# Side-chain changes in a minibinder against a Peregrinibacteria ribonuclease

This site on a ribonuclease from Candidatus Peregrinibacteria posed a mixed chemical problem: a binder had to cover an exposed strand and nonpolar helix surfaces while accommodating the acidic side chains around them. Nothing was made or assayed, so all structures and binding effects are predictions.

Target sequence: MNIVAGIDEVGRGSVAGPVVAGACVITTPLFPRKRSFPCWSPFEQKTDADVLIAGSKLLSPEEREASSTWITSNCAFGVGVVSALVIDKRGILYATNQAMLLALEDLRSKTHVDSLIVDGRDRFRFPLPHQTIIRGDQSEPAIAAASIVAKVFRDNMMREYAKEFPLFGFEHHKGYGAPGHLALIKEHGPCAIHRKSFLRAHLENQPLDLVHSI

Starting binder: MARVLAENVRIKIERTGGDSVRVTIYDADDPNGKNHIVLEFEGIKNQKDLSALVYFLLRFLRRLQ

A model of the two together, with the target as the first chain:
């Protein structure tokens, strides 16, 4: 049997907090569900306790939580975390690859893996044969599951950061560079989990031309 | 210990038993993982507990600077 792990990351584009990667193997049968996007369930019959596996961004927060609980209880999975300071020091491409490698190592401590399917188009390095799949979280159930695990993990971390650093709204934007978030950074200065290297580019720029040109 | 402090770290998580988790904290400047700290935890039942643990560890390391 060829055991294929799905890999995805979350937080790569955020201006605050860690980048987190998930890795997942699904060995149980999956049954399609009718949605406006590719969606699967480990349950043959739809019930009130149904679980939906799909790209994490396509699920509601409640759906993601239920699915993450099922995946982490019933599948082999791994998680890797790389801090904002490492991102600033080593760059986002390095940090993302490292998060994925750590997630893979965590997964491989629990199950054998022969090859990888990795979301996206980047040429990251792995110790196993791999294939990159553009929008793989929408076409590959194992990537979709990895996306859910990574998203729920990182969102939980960002909610904790919101308690520690309440001025920035991390509970809402999860550290991404929405205009309101960037305005608060300019007003209060960055906090300890802001990615200063990302902010230098954002804060040195004039207000976006599309605001002025529209 | 100072060599690993200050959120200049990568975090590997390994479930080592039912509710048992091993967290390895690597110095980002150590490509071979030679300088690392291994912590063992019990009672980590779900992903919410685990993400809170990782958040708390990063917070703790930051404050040691």
């Amino acid at each position: 049997m060829n055991i294929v792990a799905g890999i995805d990351e979350v937080g790569r584009g955020s201006v605050a907090g860690p980048v987190v990667a998930g890795a997942c193997v699904i060995t149980t049968p999956l049954f399609p569900r009718k949605r406006s996007f590719p969606c699967w369930s480990p349950f043959e019959q739809k019930t009130d306790a149904d679980v939906l596996i799909a790209g994490s961004k396509l699920l509601s927060p409640e759906e993601r939580e239920a699915s993450s609980t099922w995946i982490t209880s019933n599948c082999a999975f791994g998680v890797g975390v790389v801090s904002a300071l490492v991102i600033d020091k080593r760059g986002i491409l390095y940090a993302t690859n490292q998060a994925m490698l750590l997630a893979l190592e965590d997964l491989r401590s629990k199950t054998h893996v022969d090859s990888l399917i990795v979301d996206g188009r980047d040429r990251f390095r792995f110790p196993l044969p791999h294939q990159t799949i553009i929008r793989g979280d929408q076409s590959e159930p194992a990537i979709a599951a990895a996306s859910i695990v990574a998203k729920v993990f990182r969102d939980n971390m960002m909610r904790e950061y919101a308690k520690e650093f309440p001025l920035f709204g991390f509970e809402h934007h999860k550290g991404y560079g929405a205009p309101g978030h960037l305005a608060l950074i300019k007003e209060h200065g960055p906090c300890a989990i802001h990615r200063k290297s990302f902010l230098r580019a954002h804060l040195e720029n004039q207000p976006l031309d599309l605001v002025h040109s529209i | 210990m100072a060599r690993v402090l200050a959120e200049n770290v990568r975090i590997k998580i390994e479930r080592t038993g039912g509710d048992s988790v091993r967290v390895t904290i690597y110095d980002a400047d150590d490509p071979n993982g030679k300088n690392h700290i291994v912590l063992e935890f019990e009672g980590i039942k779900n992903q919410k507990d685990l993400s809170a643990l990782v958040y708390f560890l990063l917070r703790f390391l930051r404050r040691l600077q």

The binder had 65 residues, so higher residue numbers belong to the target. Each design was built on and compared with the working design, the best so far.

## I13V, E14D, L50F and Y55K

Binder Ile13 lay against Val79 and Phe153, Glu14 grazed Asp106 and Ser109, and Leu50 touched Phe153. Tyr55 covered Glu160 and Tyr161 and hydrogen-bonded to Glu164. Predicted affinity was lower with these changes. Lys55 formed a salt bridge with Glu164, but Val13 and Phe50 gave up close contact with Phe153, and Asp14 sat near the like-charged Asp106. Lost nonpolar packing may have outweighed the new charge pairing.

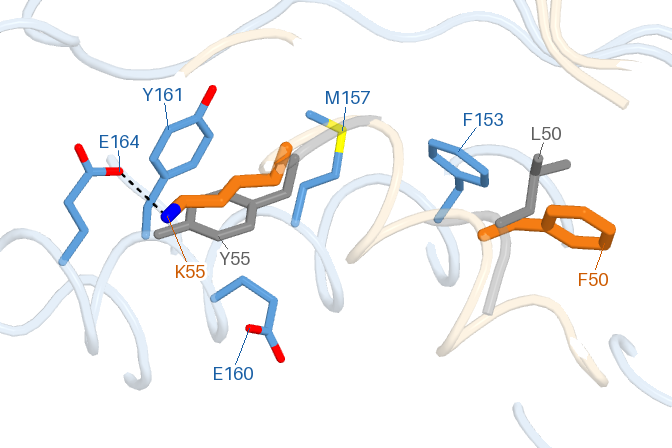
Y55K and L50F near target Phe153, Glu160, Tyr161 and Glu164, with old side chains gray, new ones orange and target residues blue. Throughout, dashed lines are the polar contacts of just the one model drawn; the text goes by what most predictions agree on, which may be fewer bonds.

## N8M, E14T, Q47Y and Y55Q

Binder Asn8 and Glu14 only skimmed the target. Gln47 touched Phe153 and hydrogen-bonded to Ser68 and the Val149 backbone, while Tyr55 bonded to Glu164. The modelled interaction was about as strong as before. Tyr47 spread over a largely nonpolar patch including Phe77, Val79 and Phe153, Gln55 preserved the tyrosine's contacts, and Met8 and Thr14 made no lasting ones. The broader packing brought no net gain, and the starting binder was kept.

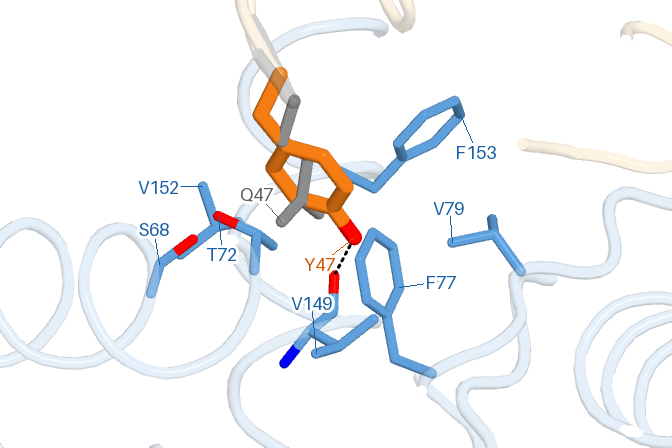
Q47Y beside target Thr72, Phe77, Val79, Val149 and Phe153.

## S51A

Binder Ser51, in the helix, rested on Phe153 and hydrogen-bonded to Asn156. Removing its hydroxyl was expected to enhance affinity greatly, and this became the working design. Ala51 nestled against both residues. The binder's first strand also gained contacts with Val81 and Asp106, while Gln47 lost its original ones. Alanine favors helices and costs less to bury than serine, which probably suited this spot.

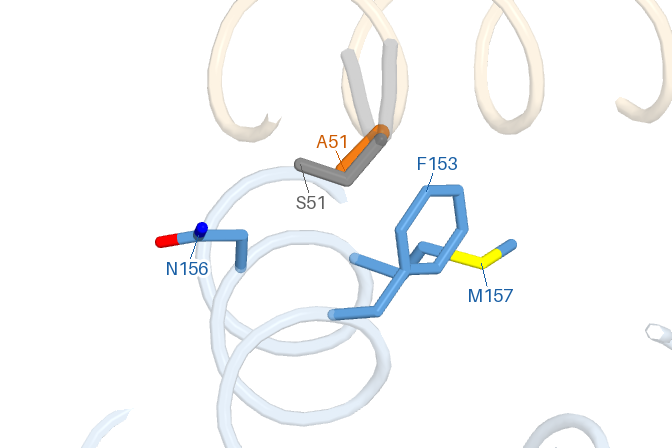
S51A beside target Phe153, Asn156 and Met157.

## A52D

The neighboring binder residue, Ala52, sat against Glu160. Aspartate here made predicted affinity much lower, and the change was dropped. No reliable bound arrangement emerged, but a carboxylate beside Glu160 would plausibly be repelled.

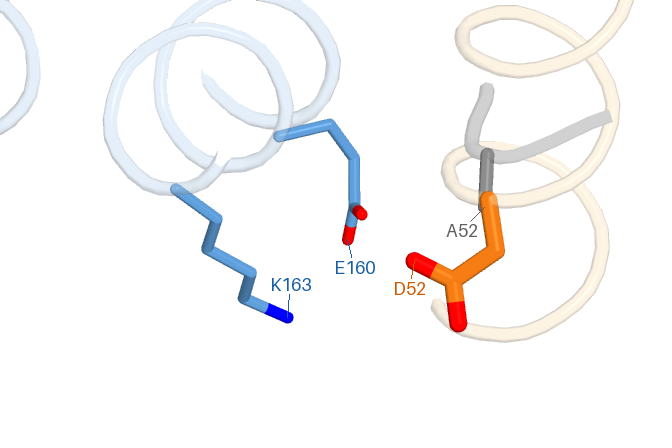
A52D laid onto the earlier design's pose, near target Glu160 and Lys163.

## V4L, E7G, Y55V and F56R

Binder Val4 touched Val81, Glu7 brushed the surface from Ser83 to Lys89, and Phe56 had no stable contact. Tyr55 lay across Glu160, Tyr161 and Glu164. The modelled interaction got stronger, and all four changes entered the working design. Val55 gave up the Glu164 hydrogen bond but reached Met157, as did Ala51. Leu4 stayed on Val81, Gly7 remained peripheral and Arg56 made no lasting contact. Closer nonpolar packing around Met157 may have contributed, although no change was tested alone.

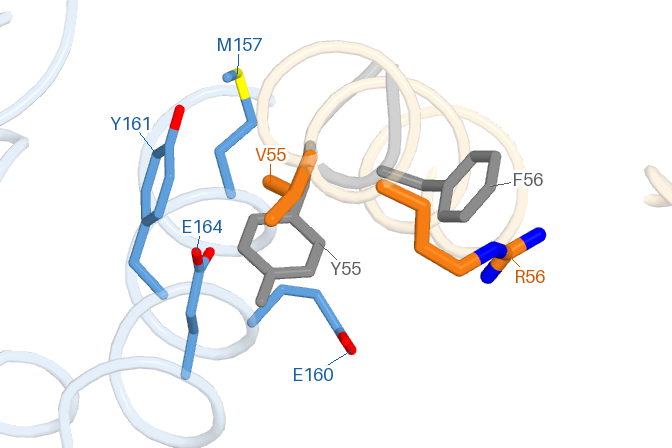
Y55V and F56R near target Met157, Glu160, Tyr161 and Glu164.

## A2I, R3L, L50M and A51I

Binder Ala2 touched Val79, and Arg3 paired its backbone with the target strand while forming a salt bridge with Glu105. Leu50 contacted Phe153, and Ala51 met Phe153, Asn156 and Met157. This set was expected to hurt badly and was discarded. Leu3 kept the backbone pairing without the salt bridge, Ile2 moved to Phe153, and Met50 disengaged. Ile51 kept alanine's partners, but its bulk may have displaced the helix, since Gln47 and Lys48 lost contacts.

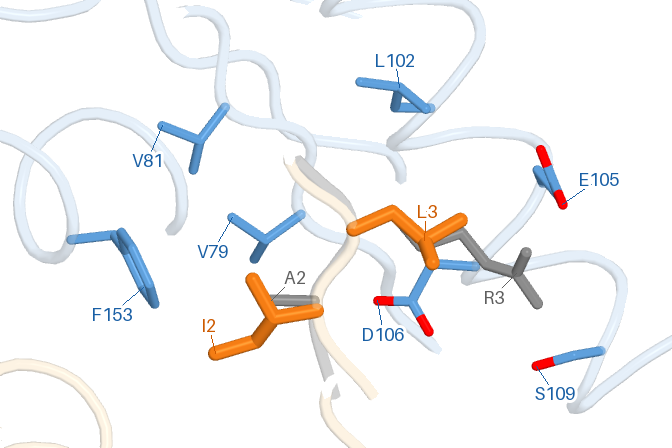
R3L and A2I near target Val79, Val81, Glu105, Asp106 and Phe153.

## N8D

Binder Asn8, in a loop, had no consistent partner. Aspartate left predicted affinity essentially unchanged and was not adopted. It formed a salt bridge with Lys89, but water competes well with exposed ion pairs, which may explain the lack of benefit.

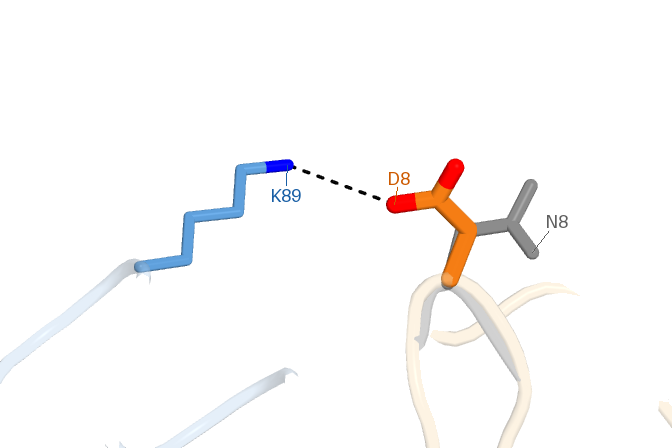
N8D beside target Lys89.

## G7S

Binder Gly7 lightly touched Ser83, Leu85 and Val86. Serine was expected to reduce affinity, so glycine stayed. Ser7 still grazed Ser83 and Val86, and the contacts explained little. The loop may prefer a backbone shape that glycine adopts more easily.

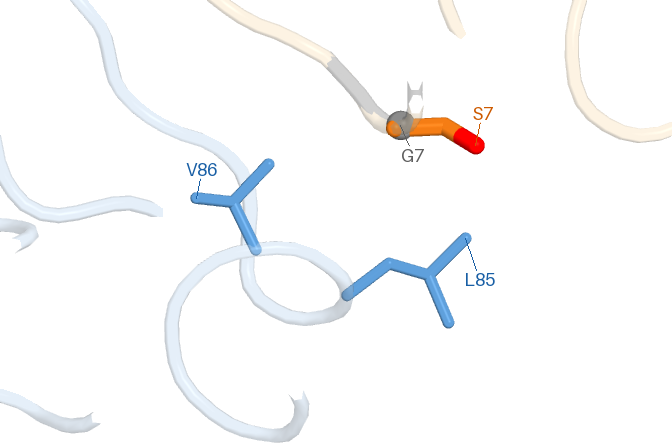
G7S near target Leu85 and Val86.

## R3L, L5G, Q47L and A51I

Binder Arg3 bridged to Glu105, and Leu5 made backbone bonds with Val81 and Ser83 while covering Val86 and Gln98. Gln47 touched Thr72 and Phe77, and Ala51 sat among Phe153, Asn156 and Met157. The modelled interaction got far weaker, and the set was rejected. Leu3 lost the salt bridge, Gly5 kept only the Val81 pairing, Leu47 shifted to Phe153, and Ile51 retained alanine's neighbors. A loosened strand was a likely cause, though crowding by Ile51 was also possible.

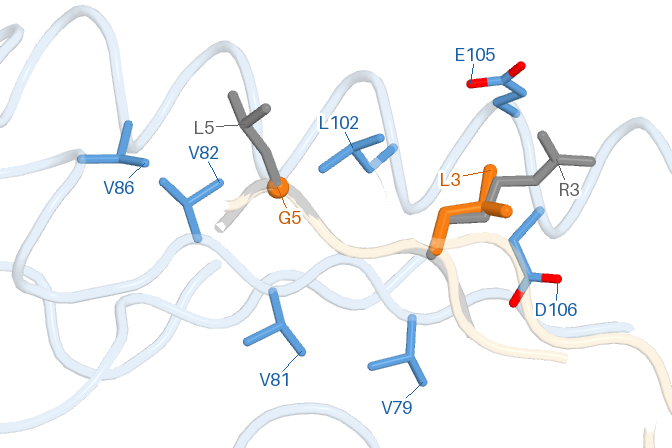
R3L and L5G near target Val79, Val81, Val86 and Glu105.

## L4Y

Binder Leu4, in the first strand, leaned on Val81. Predicted affinity was lower with tyrosine, and leucine was retained. Tyr4 touched Ser83 as well as Val81, so lost contacts were not the explanation. Its rigid ring may have fitted less comfortably than an aliphatic side chain.

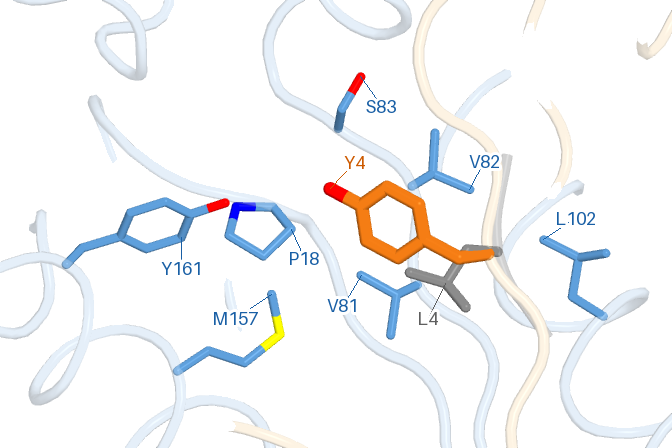
L4Y near target Val81, Ser83, Met157 and Tyr161.

## G18P

Binder Gly18 lay in a loop away from the interface. Proline was expected to make little difference to affinity and was not kept. It too stayed clear of the target.

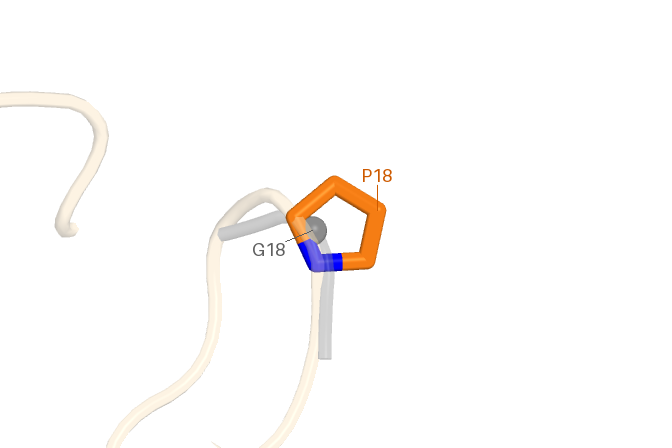
G18P, with no target residue close enough to be drawn.

## R3T, L4Y, V55L and R59T

Binder Arg3 held the target strand and Glu105, Leu4 touched Val81, Val55 covered Met157, Glu160 and Tyr161, and Arg59 rested on Glu164. Together the changes were expected to reduce affinity sharply, and none was kept. Tyr4 took over the Val81 backbone pairing from Arg3 and Leu5, suggesting that the strand had slipped out of register. Thr3 touched only Val79, Leu55 lost Met157, and Thr59 hydrogen-bonded to Glu164.

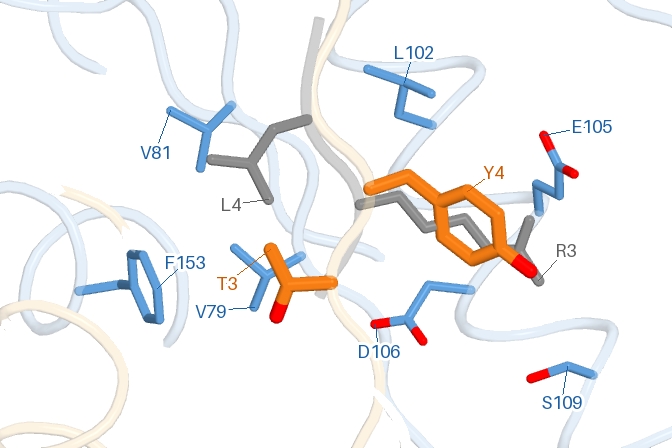
R3T and L4Y near target Val79, Val81, Leu102 and Glu105.

## N32H

Binder Asn32 occupied a loop with no persistent target contact. Predicted affinity held roughly level with histidine, leaving the working design in place. His32 was likewise probably too distant to matter.

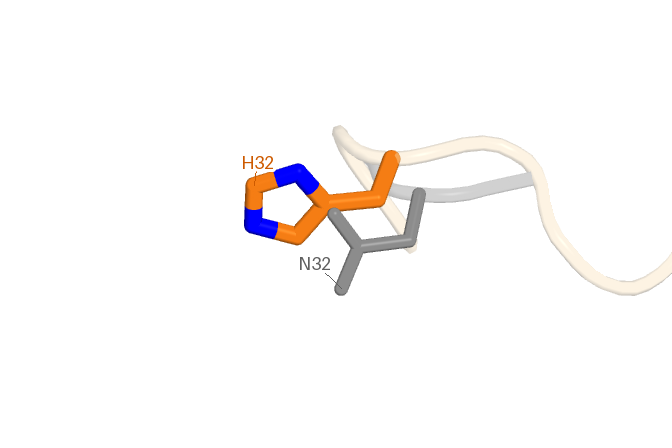
N32H, with no target residue near enough to be shown.

## L4N, K48R, V55L and R62Y

Binder Leu4 contacted Val81, Lys48 touched Asn156, and Val55 covered Met157 and its neighbors. Arg62 formed a salt bridge with Glu164 and lay against Phe165. The combination was expected to hurt severely and was abandoned. The complex could not be modelled with confidence, so the cause remained uncertain. Placing polar asparagine against Val81 was one possibility.

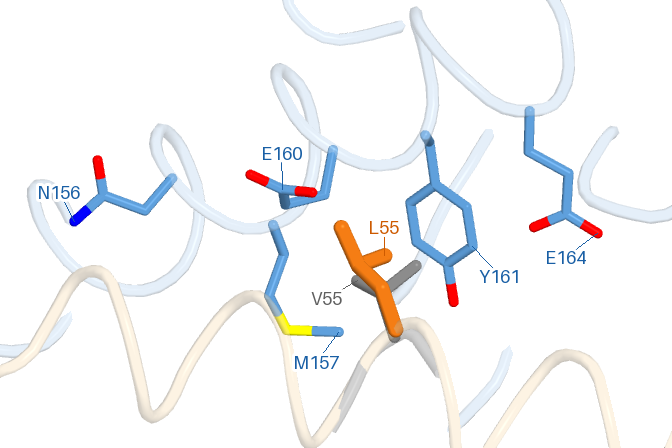
V55L laid onto the earlier design's pose, near target Met157, Glu160 and Tyr161.

## R59E

Binder Arg59 lay against Glu164. Reversing its charge barely altered predicted affinity, and arginine remained. Glu59 touched Tyr161 and Phe165 despite the nearby like charge, while binder Arg63 replaced Arg62 as the salt-bridge partner of Glu164. This end of the helix seemed able to compensate by rearranging.

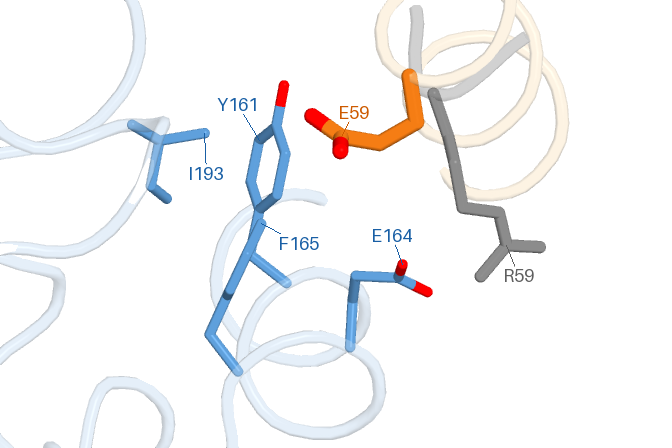
R59E near target Tyr161, Glu164 and Phe165.

## R3M, L4S, L5M and L50Y

Binder Arg3, Leu4 and Leu5 ran along the target strand at Val81, and Leu50 touched Phe153. The modelled interaction got weaker, so the working design stood. Tyr50 still met Phe153, but the Val81 backbone pairing passed to Ser4. Met3 touched Val81 without a salt bridge, and Met5 only skimmed Ser83 and Val86. Disrupted strand pairing was again the likely cost.

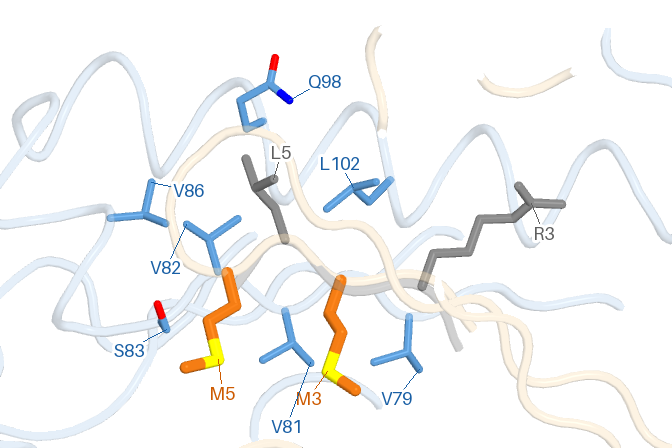
R3M and L5M near target Val79, Val81, Ser83, Val86 and Leu102.

## M1D

Binder Met1 hydrogen-bonded to Asp106 through its backbone. Aspartate had no clear effect on predicted affinity and was not retained. Asp1 lay near Asp106 and against Lys110, where repulsion and attraction may have balanced.

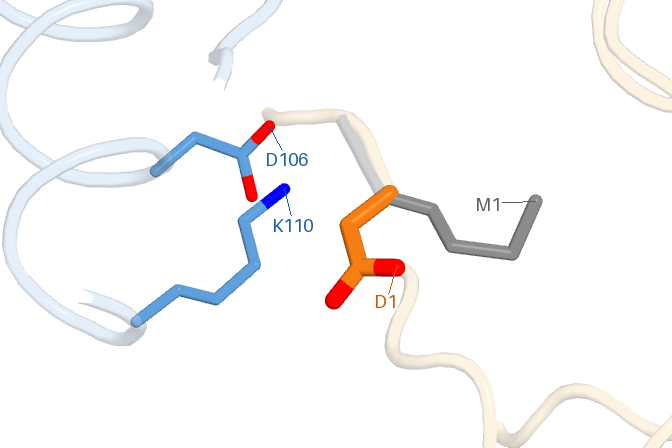
M1D beside target Asp106 and Lys110.

## The final design

The best design carried V4L, E7G, S51A, Y55V and F56R. Its interface was modelled with confidence, and its predicted affinity was far higher than the starting binder's.

Final binder: MARLLAGNVRIKIERTGGDSVRVTIYDADDPNGKNHIVLEFEGIKNQKDLAALVVRLLRFLRRLQ

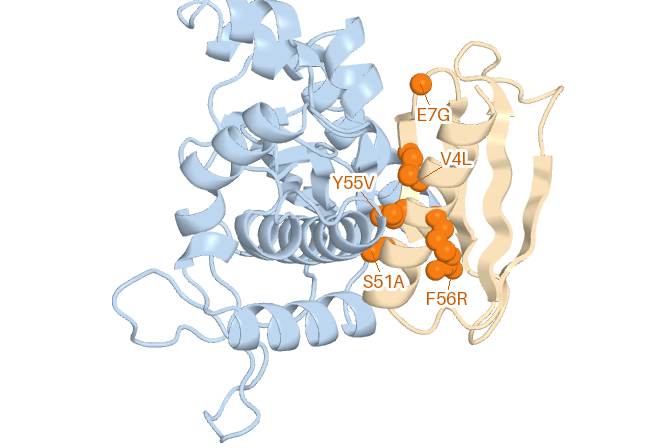
The final complex, with the target pale blue, the binder pale orange and side chains that differ from the start as orange spheres.

## What the target wants

The predictions favored a binder strand paired with the target backbone from Val79 to Ser83. Binder Arg3 reached Glu105, Leu4 covered Val81, and Leu5 covered Val86 and Gln98, with glycine preferred over serine at position 7. Every design that replaced Arg3 had lower predicted affinity, although each carried other changes.

On the binder helix, the predictions favored compact nonpolar side chains facing Phe153, Asn156 and Met157. Ala51 had the clearest support, with Leu50, Val54 and Val55 completing the patch.

The changes to avoid were aspartate at binder position 52 beside Glu160, tyrosine at position 4, and combinations that disturbed the strand pairing. Isoleucine at position 51 was suspect but never tested alone. Changes to peripheral charges and distant loops offered little predicted benefit.